# Reading a nanobody interface with an Actinomycetes cupin

The target is a cupin from Actinomycetes: MTIHSKSFDEPDERRTPDKTSVDVVKLPGASVARITFQPGWRWSECIRPVVGGDSCQVRHIGTILTGEMEVVHDDGSKARVVPGVAYIIEPGHDAWVVGDEPVVSLEFESHAAEIYAKG

The starting nanobody, numbered sequentially along its chain, is: QVQLVESGGGMVQPGGSLRLSCAASGFPISKYGMSWVRRAPGKGPEWVSVIIYAKGTTSYADSVEGRFTISRDNAKNTLYLQMNSLKPEDTALYYCARLLDVITMYFGYWGQGTQVTVSS

Predicted starting complex, target first:
């Protein structure tokens, strides 16, 4: 049994979608992303042009470190996500940065396991 | 129910060509970014190409740019990958995938893959 750790300042991958900065750290069987969303960011404006669909269909598990984000689900429910909150956001949503402060979040995903399990 | 079925793989000599097809059902491919991903023996998944939702703009990995062309036929709900000037390094299992997230590069739906083997 071993301990694995890696700094987000030395990420395995870095991506910059519109108004977004993503630092991905890959660990055995999991990925963790530190995501920075700039003011003015909205999924339907910044991400939908690439991925399509009527709303975001990704299930998110994460926490916000700074800034605030508003999330609206297809069913009309709405929530403000703030620092110190752990969240699960189910598929079928839009979201945007509130105010002039960037949002920094950590999101947790097991992409490697999902890829192999579909084989 | 979302389903992706790849076909058109096979064995081909270096310099040859193949056209892969991906029949999609359960959703219209015109409303989503679509991608090809490959897995070579002993390697993890490698992104090959994407056609994005807005304007249908295409993008390619450096290793295949100029040789591969992604396209789609929305009426047939089918994605294609035209592969020209094939090299032994292109040998892999090729998957069609629906792109759900470019932040984490999440592909929520994958087909079973179609094998491409490039050898003399």
């Amino acid at each position: 049994m071993t301990i694995h750790s890696k700094s987000f300042d030395e990420p395995d991958e870095r991506r910059t979608p519109d108004k977004t900065s993503v630092d991905v750290v890959k660990l055995p069987g999991a990925s963790v992303a530190r995501i920075t969303f700039q003011p003015g960011w909205r999924w339907s404006e910044c991400i939908r042009p690439v991925v399509g669909g009527d709303s975001c269909q990704v299930r998110h598990i994460g926490t916000i470190l700074t800034g605030e984000m508003e999330v609206v689900h297809d069913d009309g429910s709405k929530a403000r996500v703030v620092p110190g909150v752990a969240y699960i956001i189910e598929p079928g949503h839009d979201a945007w940065v509130v105010g002039d402060e960037p949002v920094v979040s950590l999101e947790f995903e097991s992409h490697a396991a999902e890829i192999y399990a579909k084989g | 129910q979302v389903q992706l079925v790849e076909s058109g793989g096979g064995m081909v000599q270096p310099g040859g060509s193949l056209r892969l097809s991906c029949a999609a059902s359960g959703f219209p491919i015109s409303k989503y970014g679509m991608s090809w991903v490959r897995r070579a023996p002993g390697k993890g998944p490698e992104w090959v190409s994407v056609i994005i939702y807005a304007k249908g703009t295409t993008s390619y990995a450096d290793s295949v740019e100029g040789r591969f062309t992604i396209s789609r036929d929305n009426a047939k709900n089918t994605l294609y990958l035209q592969m020209n000037s094939l090299k032994p390094e292109d040998t892999a299992l090729y998957y069609c995938a629906r792109l759900l997230d470019v932040i984490t590069m999440y592909f929520g739906y994958w087909g079973q893959g179609t094998q491409v083997t490039v050898s003399s």

Every gain, loss or lack of change described here is a computed estimate rather than a measurement, as is every structure.

## CDR3 beside target Val58

What happens when the binder's CDR3 loop takes the mutations Leu100 to Arg and Tyr106 to His?

Result: Predicted binding is essentially unchanged, so the starting design remains the reference, the best design so far and the basis of the next variant. Leu100 only grazes the target, whereas Arg100 rests against target Val58 and forms a salt bridge with target Glu114. His106 trades target Val58 for target Glu109 and His111. Together, the new contacts bring no net gain.

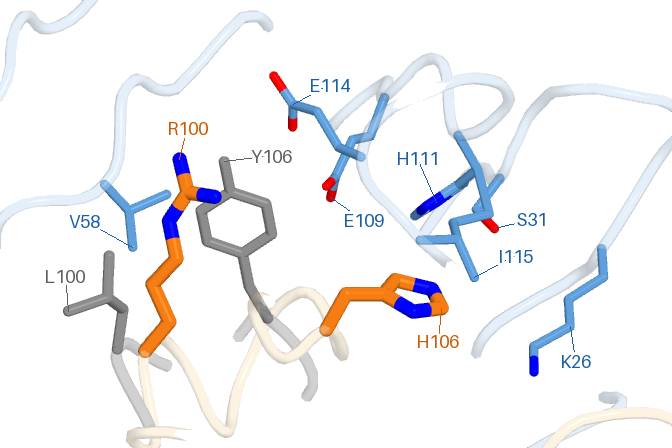
Leu100 to Arg and Tyr106 to His, with old side chains gray, new ones orange, and target residues, including Val58, Glu109, His111 and Glu114, blue. Throughout, dashed lines are the polar contacts of just the one model drawn; the text follows the consensus of the predictions, so the two can differ.

What if two CDR3 residues shrink, Asp101 to Ser and Tyr106 to Gly?

Result: Predicted binding stays about level, and the reference is kept. Both old side chains lean on target Val58, but Ser101 hardly reaches it and Gly106 makes no lasting contact. Binder Ile103 also loses target Thr20 and Phe37, while binder Leu100 settles against target Gln57 and Val58, which may compensate.

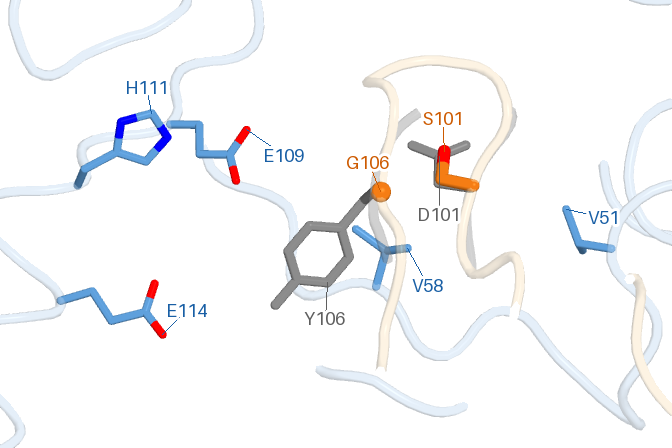
Asp101 to Ser and Tyr106 to Gly, with target Val51, Val58 and Glu109.

## The stretch from target Pro49 to Gly53

How does the binder respond to Ile52 to Leu and Ala54 to Val, both in CDR2?

Result: Predicted binding is weaker, and neither mutation is kept. In the reference, Ile52 touches target Val50, and Ala54 sits against target Pro49 with a hydrogen bond between their backbones. The variant cannot be placed reliably, so it is only an inference that this close fit is sensitive to side-chain shape.

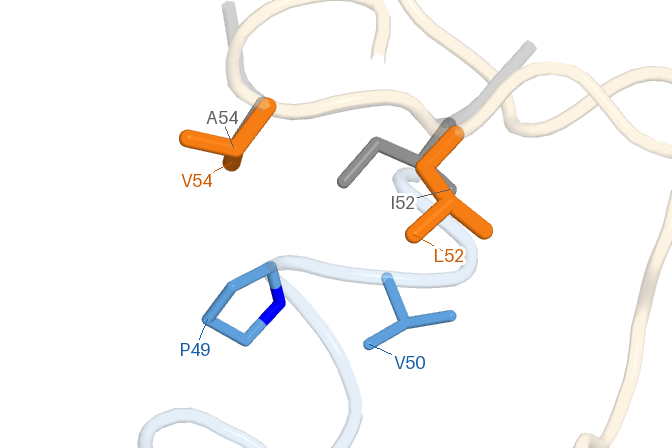
Ile52 to Leu and Ala54 to Val, with target Pro49 and Val50.

What comes of Gly33 to His in CDR1, together with Ala54 to Ile?

Result: Predicted binding is greatly reduced, and the reference stands. Gly33 and Ala54 make backbone hydrogen bonds to target Val51 and Pro49, respectively. Such bonds require the main chains to lie close together, and larger side chains could hold them apart, though there is no dependable model of the variant to confirm this.

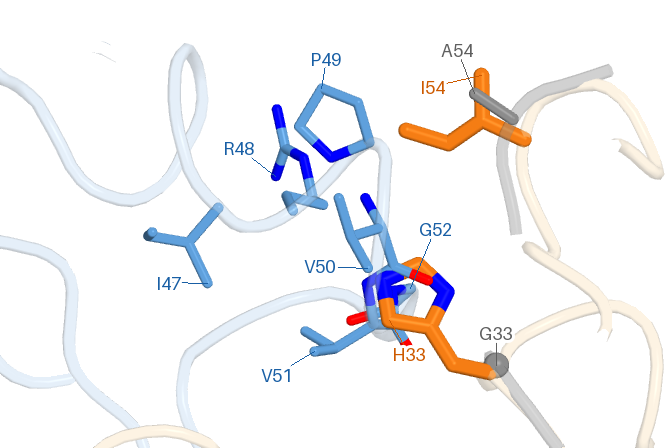
Gly33 to His and Ala54 to Ile, laid onto the reference pose, with target Pro49, Val50 and Val51.

And Tyr53 to Asn in CDR2, paired with Phe107 to Trp in CDR3?

Result: The variant has much weaker predicted binding and is set aside. Tyr53 lies against target Pro49 and Gly52 and bonds to the backbone of target Val50, while Phe107 has no consistent target contact. Losing the broad tyrosine ring is a plausible cause, but the variant's position is uncertain, and tryptophan might also disturb CDR3.

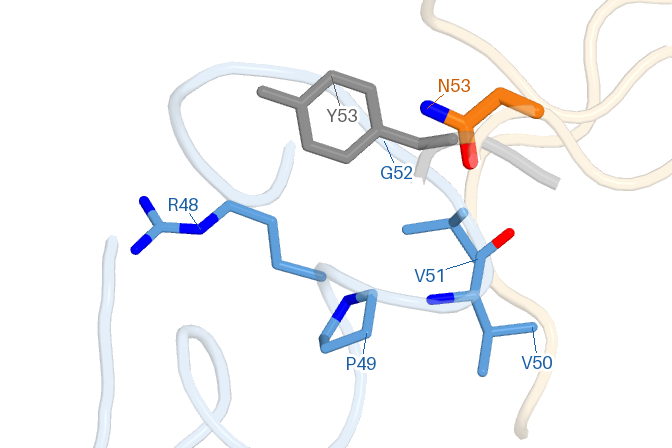
Tyr53 to Asn, with target Pro49, Val50 and Gly52.

## Around target Val50, Val51 and Val58

What follows from Ile52 to Thr and Tyr106 to Glu?

Result: Predicted binding is greatly improved, and this variant becomes the reference. The smaller, more polar Thr52 still meets target Val50. Glu106 still meets target Val58, but brings its negative charge near target Glu109, which would ordinarily be unfavorable. The contacts do not explain the gain, and neither mutation can be credited alone.

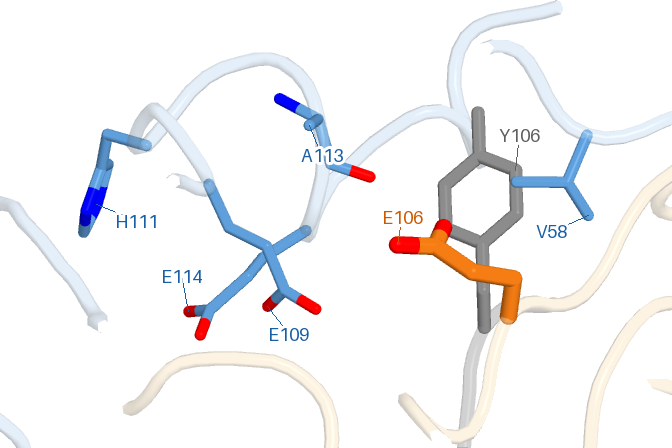
Tyr106 to Glu, with target Val58, Glu109 and His111.

How do two aromatic replacements in CDR3 fare, Leu99 to Phe and Ile103 to Tyr?

Result: Predicted binding falls sharply, so the pair is dropped. Phe99 adds target Val50 to leucine's contact with target Val51. Ile103 occupies a largely nonpolar pocket of target Thr20, Val22, Ile35, Phe37 and Ile47, with its backbone bonded to target Arg15. Tyr103 keeps all this, reaches target Pro17 and hydrogen-bonds to target Trp41. These contacts do not account for the loss, though fitting a larger, more polar group into the pocket may carry a cost.

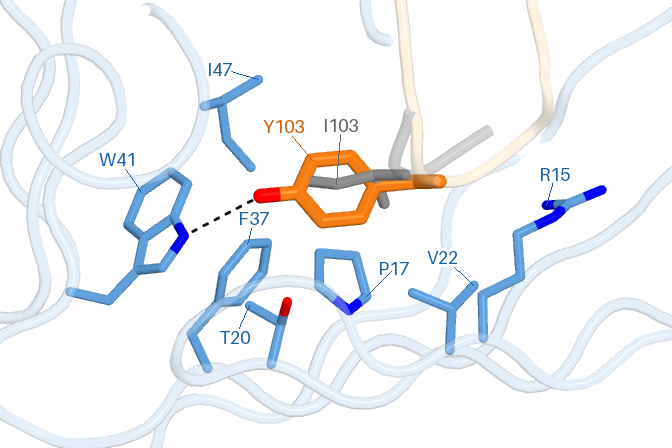
Ile103 to Tyr, with target Arg15, Val22, Phe37, Trp41 and Ile47.

What about Gly33 to Thr with Phe107 to Lys?

Result: Predicted binding is far weaker, leaving the reference as it is. Gly33 bonds to the backbone of target Val51, whereas Phe107 merely brushes target Tyr116. No trustworthy arrangement emerges for the variant. A branched threonine may crowd the backbone pairing, although the new charge at binder position 107 could contribute.

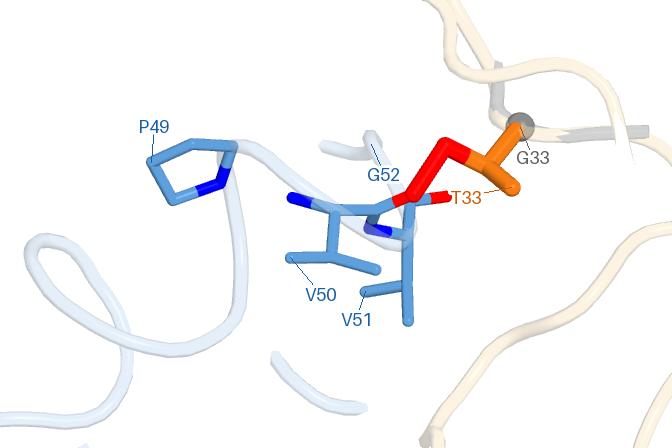
Gly33 to Thr, with target Pro49 through Gly52.

What does Leu99 to Phe do when its partner is Val102 to Pro?

Result: Predicted binding is stronger, and both mutations join Thr52 and Glu106 in the reference. Phe99 again spans target Val50 and Val51, and Pro102 keeps valine's contacts with target Pro17, Ile47 and Val50. Nearby, binder Ile103 gains target Pro17, and the backbone of binder Thr104 bonds to target Arg15. Proline restricts the backbone and may steady the loop in a suitable shape. Since Phe99 is compatible with a gain, Tyr103 becomes the likelier cause of the earlier loss.

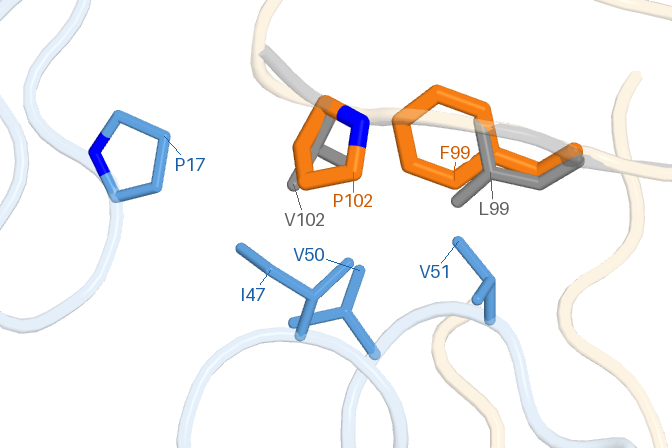
Leu99 to Phe and Val102 to Pro, with target Pro17, Ile47, Val50 and Val51.

What if two positions return to their starting residues, Phe99 to Leu and Glu106 to Tyr?

Result: A large drop in predicted binding follows, so Phe99 and Glu106 stay. Leu99 holds target Val51 but gives up Val50, while Tyr106 keeps target Val58 and adds Ile115. Binder Pro102 loses target Pro17, and binder Thr104 loses its bond to target Arg15, suggesting that the effect spreads along CDR3.

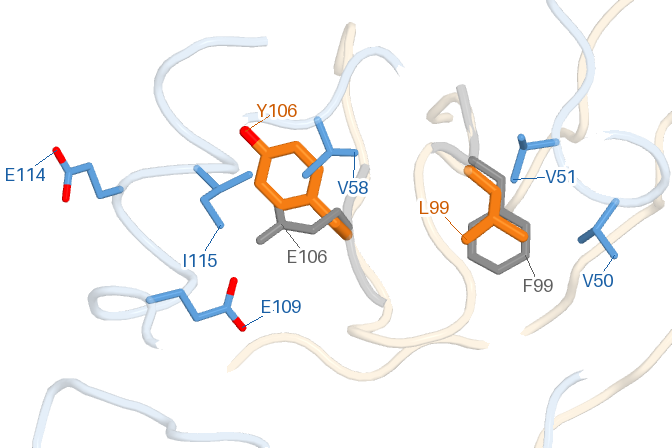
Phe99 to Leu and Glu106 to Tyr, with target Val50, Val51, Val58 and Ile115.

How does the interface take Gly33 to Leu and Tyr53 to Trp?

Result: Predicted binding is much reduced, and neither is adopted. In the reference, Gly33 and Tyr53 bond to the backbones of target Val51 and Val50, and Tyr53 also rests on target Pro49, Val51 and Gly52. Extra bulk may obstruct this snug arrangement, but the variant's placement is too uncertain to tell.

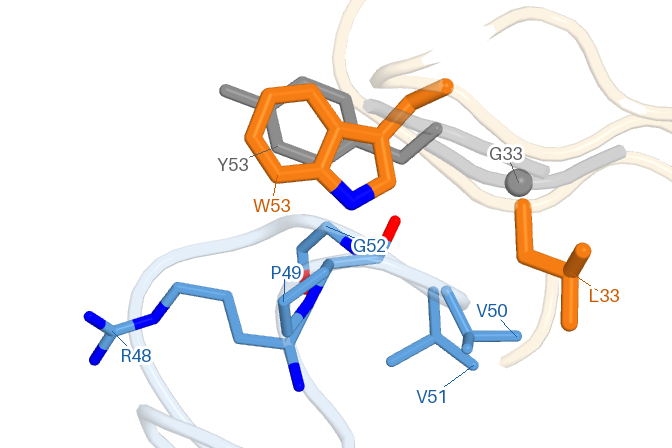
Gly33 to Leu and Tyr53 to Trp, laid onto the reference pose, with target Arg48 through Gly52.

## CDR3 between target Arg15 and Val58

What is the effect of Asp101 to Ser with Met105 to Val?

Result: Predicted binding weakens greatly, and the reference holds. Ser101 nearly loses touch with target Val58, while Val105, like methionine, contacts target Arg15. Binder Ile103 loses target Pro17, and binder Glu106 is no longer close to target Glu109. Ser101 appears in an earlier neutral pair, so suspicion falls on the shorter, branched Val105, although the surrounding sequence now differs.

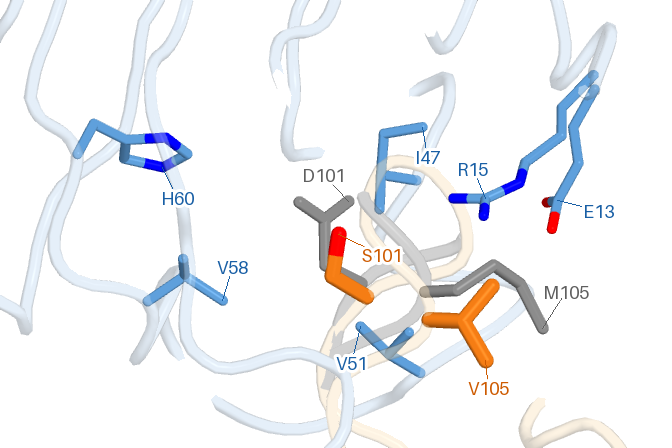
Asp101 to Ser and Met105 to Val, with target Arg15, Val51 and Val58.

Where do Asp101 to Ile and Ile103 to Tyr lead?

Result: This pair greatly reduces predicted binding and is discarded. Ile101 preserves the contact with target Val58. Tyr103 retains target Pro17, Val22 and Ile35, but loses target Thr20, Phe37, Ile47 and the bond to Arg15. Binder Thr104 also loses its bond to that arginine, and binder Glu106 leaves target Val58. Both variants containing Tyr103 fare poorly, suggesting that isoleucine suits the pocket better.

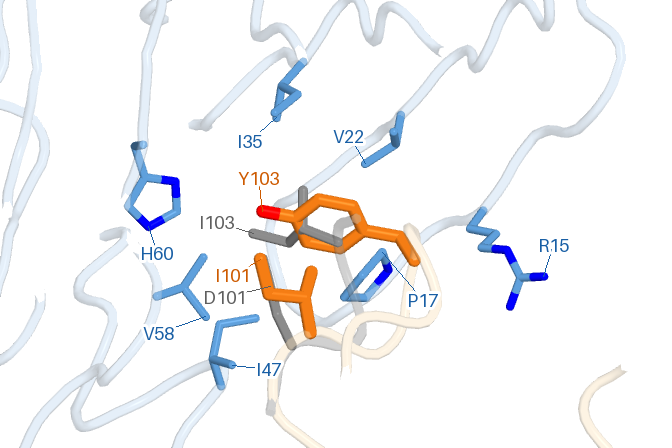
Asp101 to Ile and Ile103 to Tyr, with target Arg15, Pro17, Val22, Ile35 and Val58.

## CDR1, CDR2 and the flanks of CDR3

What happens with Lys31 to Leu in CDR1 and Glu106 to Trp?

Result: Predicted binding is reduced, so the reference is retained. Leu31 keeps the hydrogen bond to target Gly53, which involves only backbone atoms. Trp106 stays against target Val58 and adds His111, but binder Phe99 loses target Val51. The large ring may shift CDR3, though an effect of removing the lysine cannot be excluded.

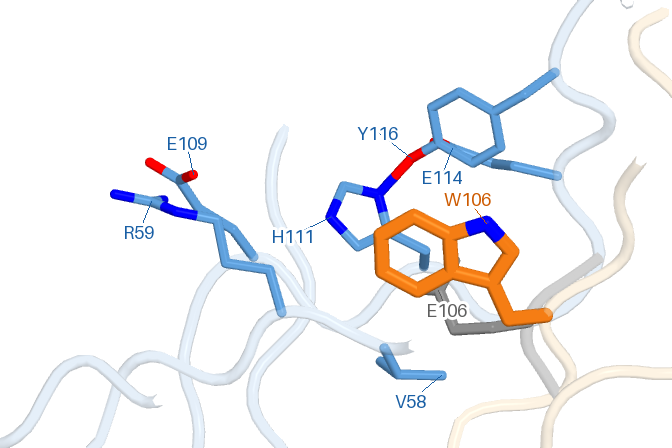
Glu106 to Trp, with target Val58, Glu109 and His111.

What if two binder tyrosines are replaced, Tyr32 to Pro and Tyr53 to Phe?

Result: The variant shows weaker predicted binding and is not kept. Phe53 reproduces the contacts of Tyr53. Pro32, however, gives up target Gly53 and only skims target Val51, and binder Lys31 loses its backbone bond to that glycine. These losses point toward proline distorting CDR1.

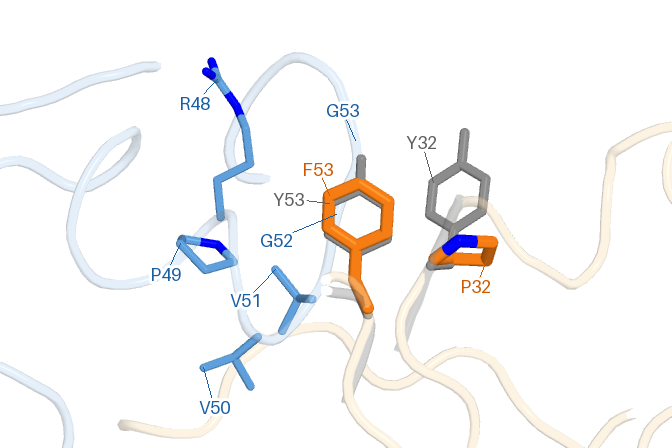
Tyr32 to Pro and Tyr53 to Phe, with target Arg48 through Gly53.

How does Gly33 to Leu behave alongside Tyr109 to Phe, at the end of the binder's CDR3?

Result: Predicted binding drops steeply, and the reference stays. The variant has no reliable bound structure. Binder Tyr109 makes no sustained target contact and loses only a hydroxyl, so leucine crowding the backbone bond to target Val51 is the likelier cause. Every variant replacing Gly33 shows a large loss, though each carries a second mutation.

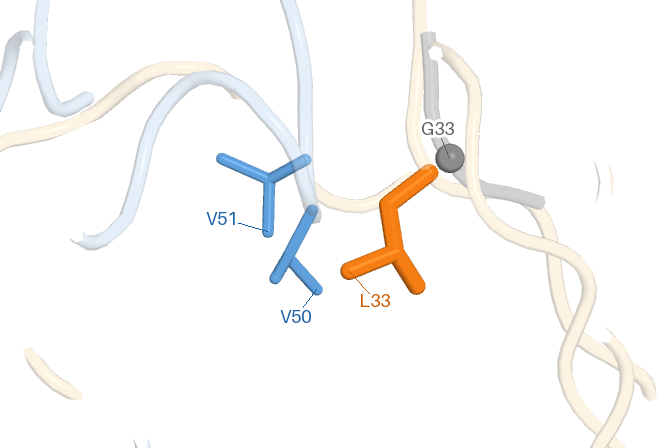
Gly33 to Leu, laid onto the reference pose, with target Val50 and Val51.

What results from Thr52 to Ser and Tyr53 to Phe, side by side in CDR2?

Result: Predicted binding is about the same, and the reference keeps Thr52 and Tyr53. Ser52 still touches target Val50. Phe53 loses target Val51 but maintains its other contacts and adds a backbone bond to target Pro49. The threonine methyl and tyrosine hydroxyl appear dispensable, at least when removed together.

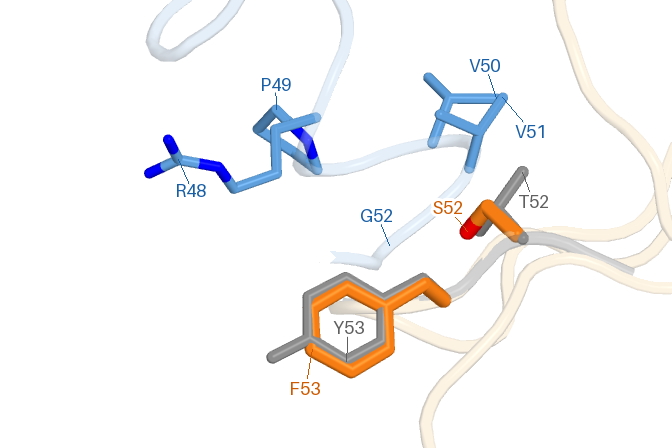
Thr52 to Ser and Tyr53 to Phe, with target Arg48 through Gly52.

How do Phe99 to Met and Glu106 to Leu compare with the reference?

Result: They give much weaker predicted binding and are rejected. Met99 reaches target Val51 but not Val50, while Leu106 stays on target Val58. Elsewhere, binder Asp101 leaves target Val58, and binder Pro102 and Ile103 both leave target Pro17. New contacts from binder Pro102 to target Val51 and from binder Thr104 to target Glu109, including a hydrogen bond, apparently fail to offset the losses.

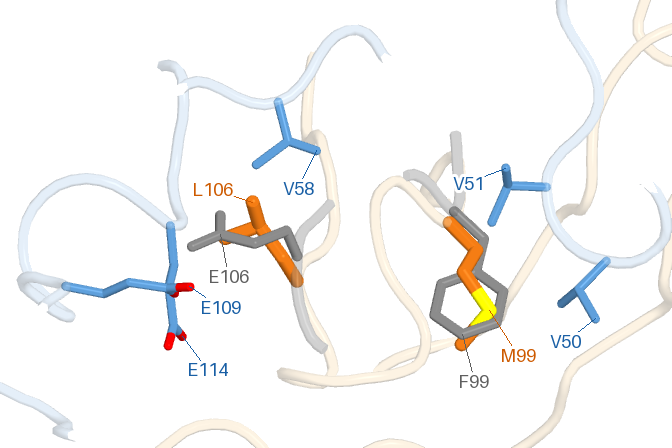
Phe99 to Met and Glu106 to Leu, with target Val50, Val51, Val58 and Glu109.

What about Phe99 to Arg with the binder's Tyr109 to Asn?

Result: Predicted binding is greatly reduced, and neither is carried forward. Phe99 covers target Val50 and Val51, while binder Tyr109 has no regular target partner. Those nonpolar side chains probably suit a charged arginine poorly, but the variant cannot be positioned with confidence, and Asn109 may also unsettle the loop.

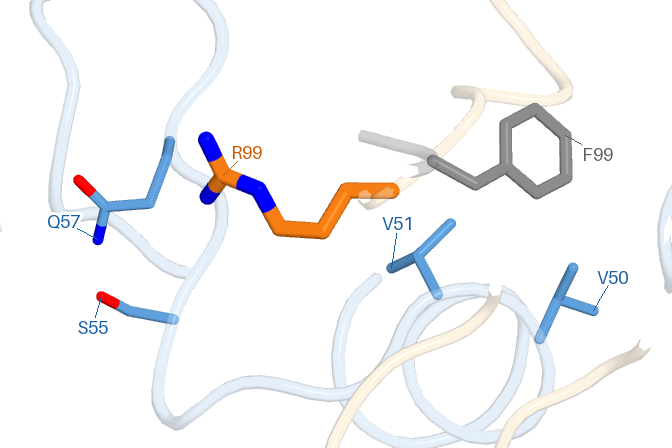
Phe99 to Arg, with target Val50, Val51, Ser55 and Gln57.

## The whole interface

The best design overall carries Ile52 to Thr, Leu99 to Phe, Val102 to Pro and Tyr106 to Glu. Its predicted binding is much stronger than the starting design's, and its interface is modelled with confidence.

Its sequence is: QVQLVESGGGMVQPGGSLRLSCAASGFPISKYGMSWVRRAPGKGPEWVSVITYAKGTTSYADSVEGRFTISRDNAKNTLYLQMNSLKPEDTALYYCARFLDPITMEFGYWGQGTQVTVSS

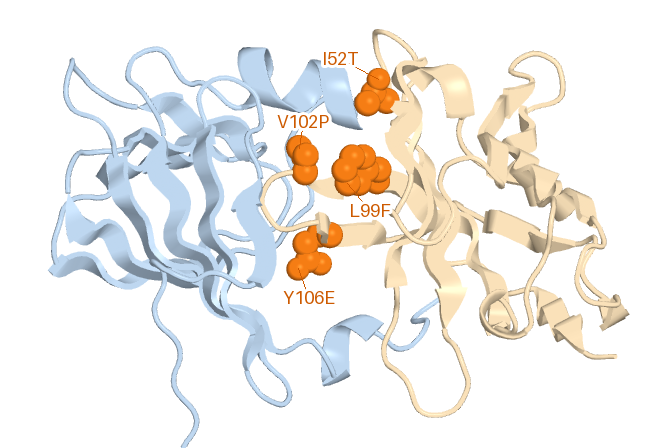
The final complex, with the target pale blue, the binder pale orange and the side chains that differ from the start as orange spheres.

The predictions favor close backbone pairing between binder positions 31, 33, 53 and 54 and target Pro49 to Gly53. That fit goes with glycine at 33, alanine at 54, tyrosine at 32, a small threonine or serine at 52, and tyrosine or phenylalanine at 53.

In the binder's CDR3, they favor an aromatic Phe99 across target Val50 and Val51, a rigid Pro102, an aliphatic Ile103 in the nonpolar pocket, and a flexible Met105 against target Arg15, which also bonds to the backbone at binder positions 103 and 104. Binder Leu100, Asp101 and Glu106 surround target Val58, although the preference for glutamate is neither isolated nor explained by its contacts. In the binder's framework, Arg39 and Pro45 meet target Ile115 and Trp110 meets target Ala117, but no variant tests them.

Because the mutations come in pairs, warnings about single residues remain inferences. With that limit, the predictions argue against bulk at binder positions 33 and 54, proline at 32, asparagine at 53, arginine at 99, tyrosine at 103 and valine at 105. They favor preserving the backbone bonds and the fit of the pocket over simply adding contacts.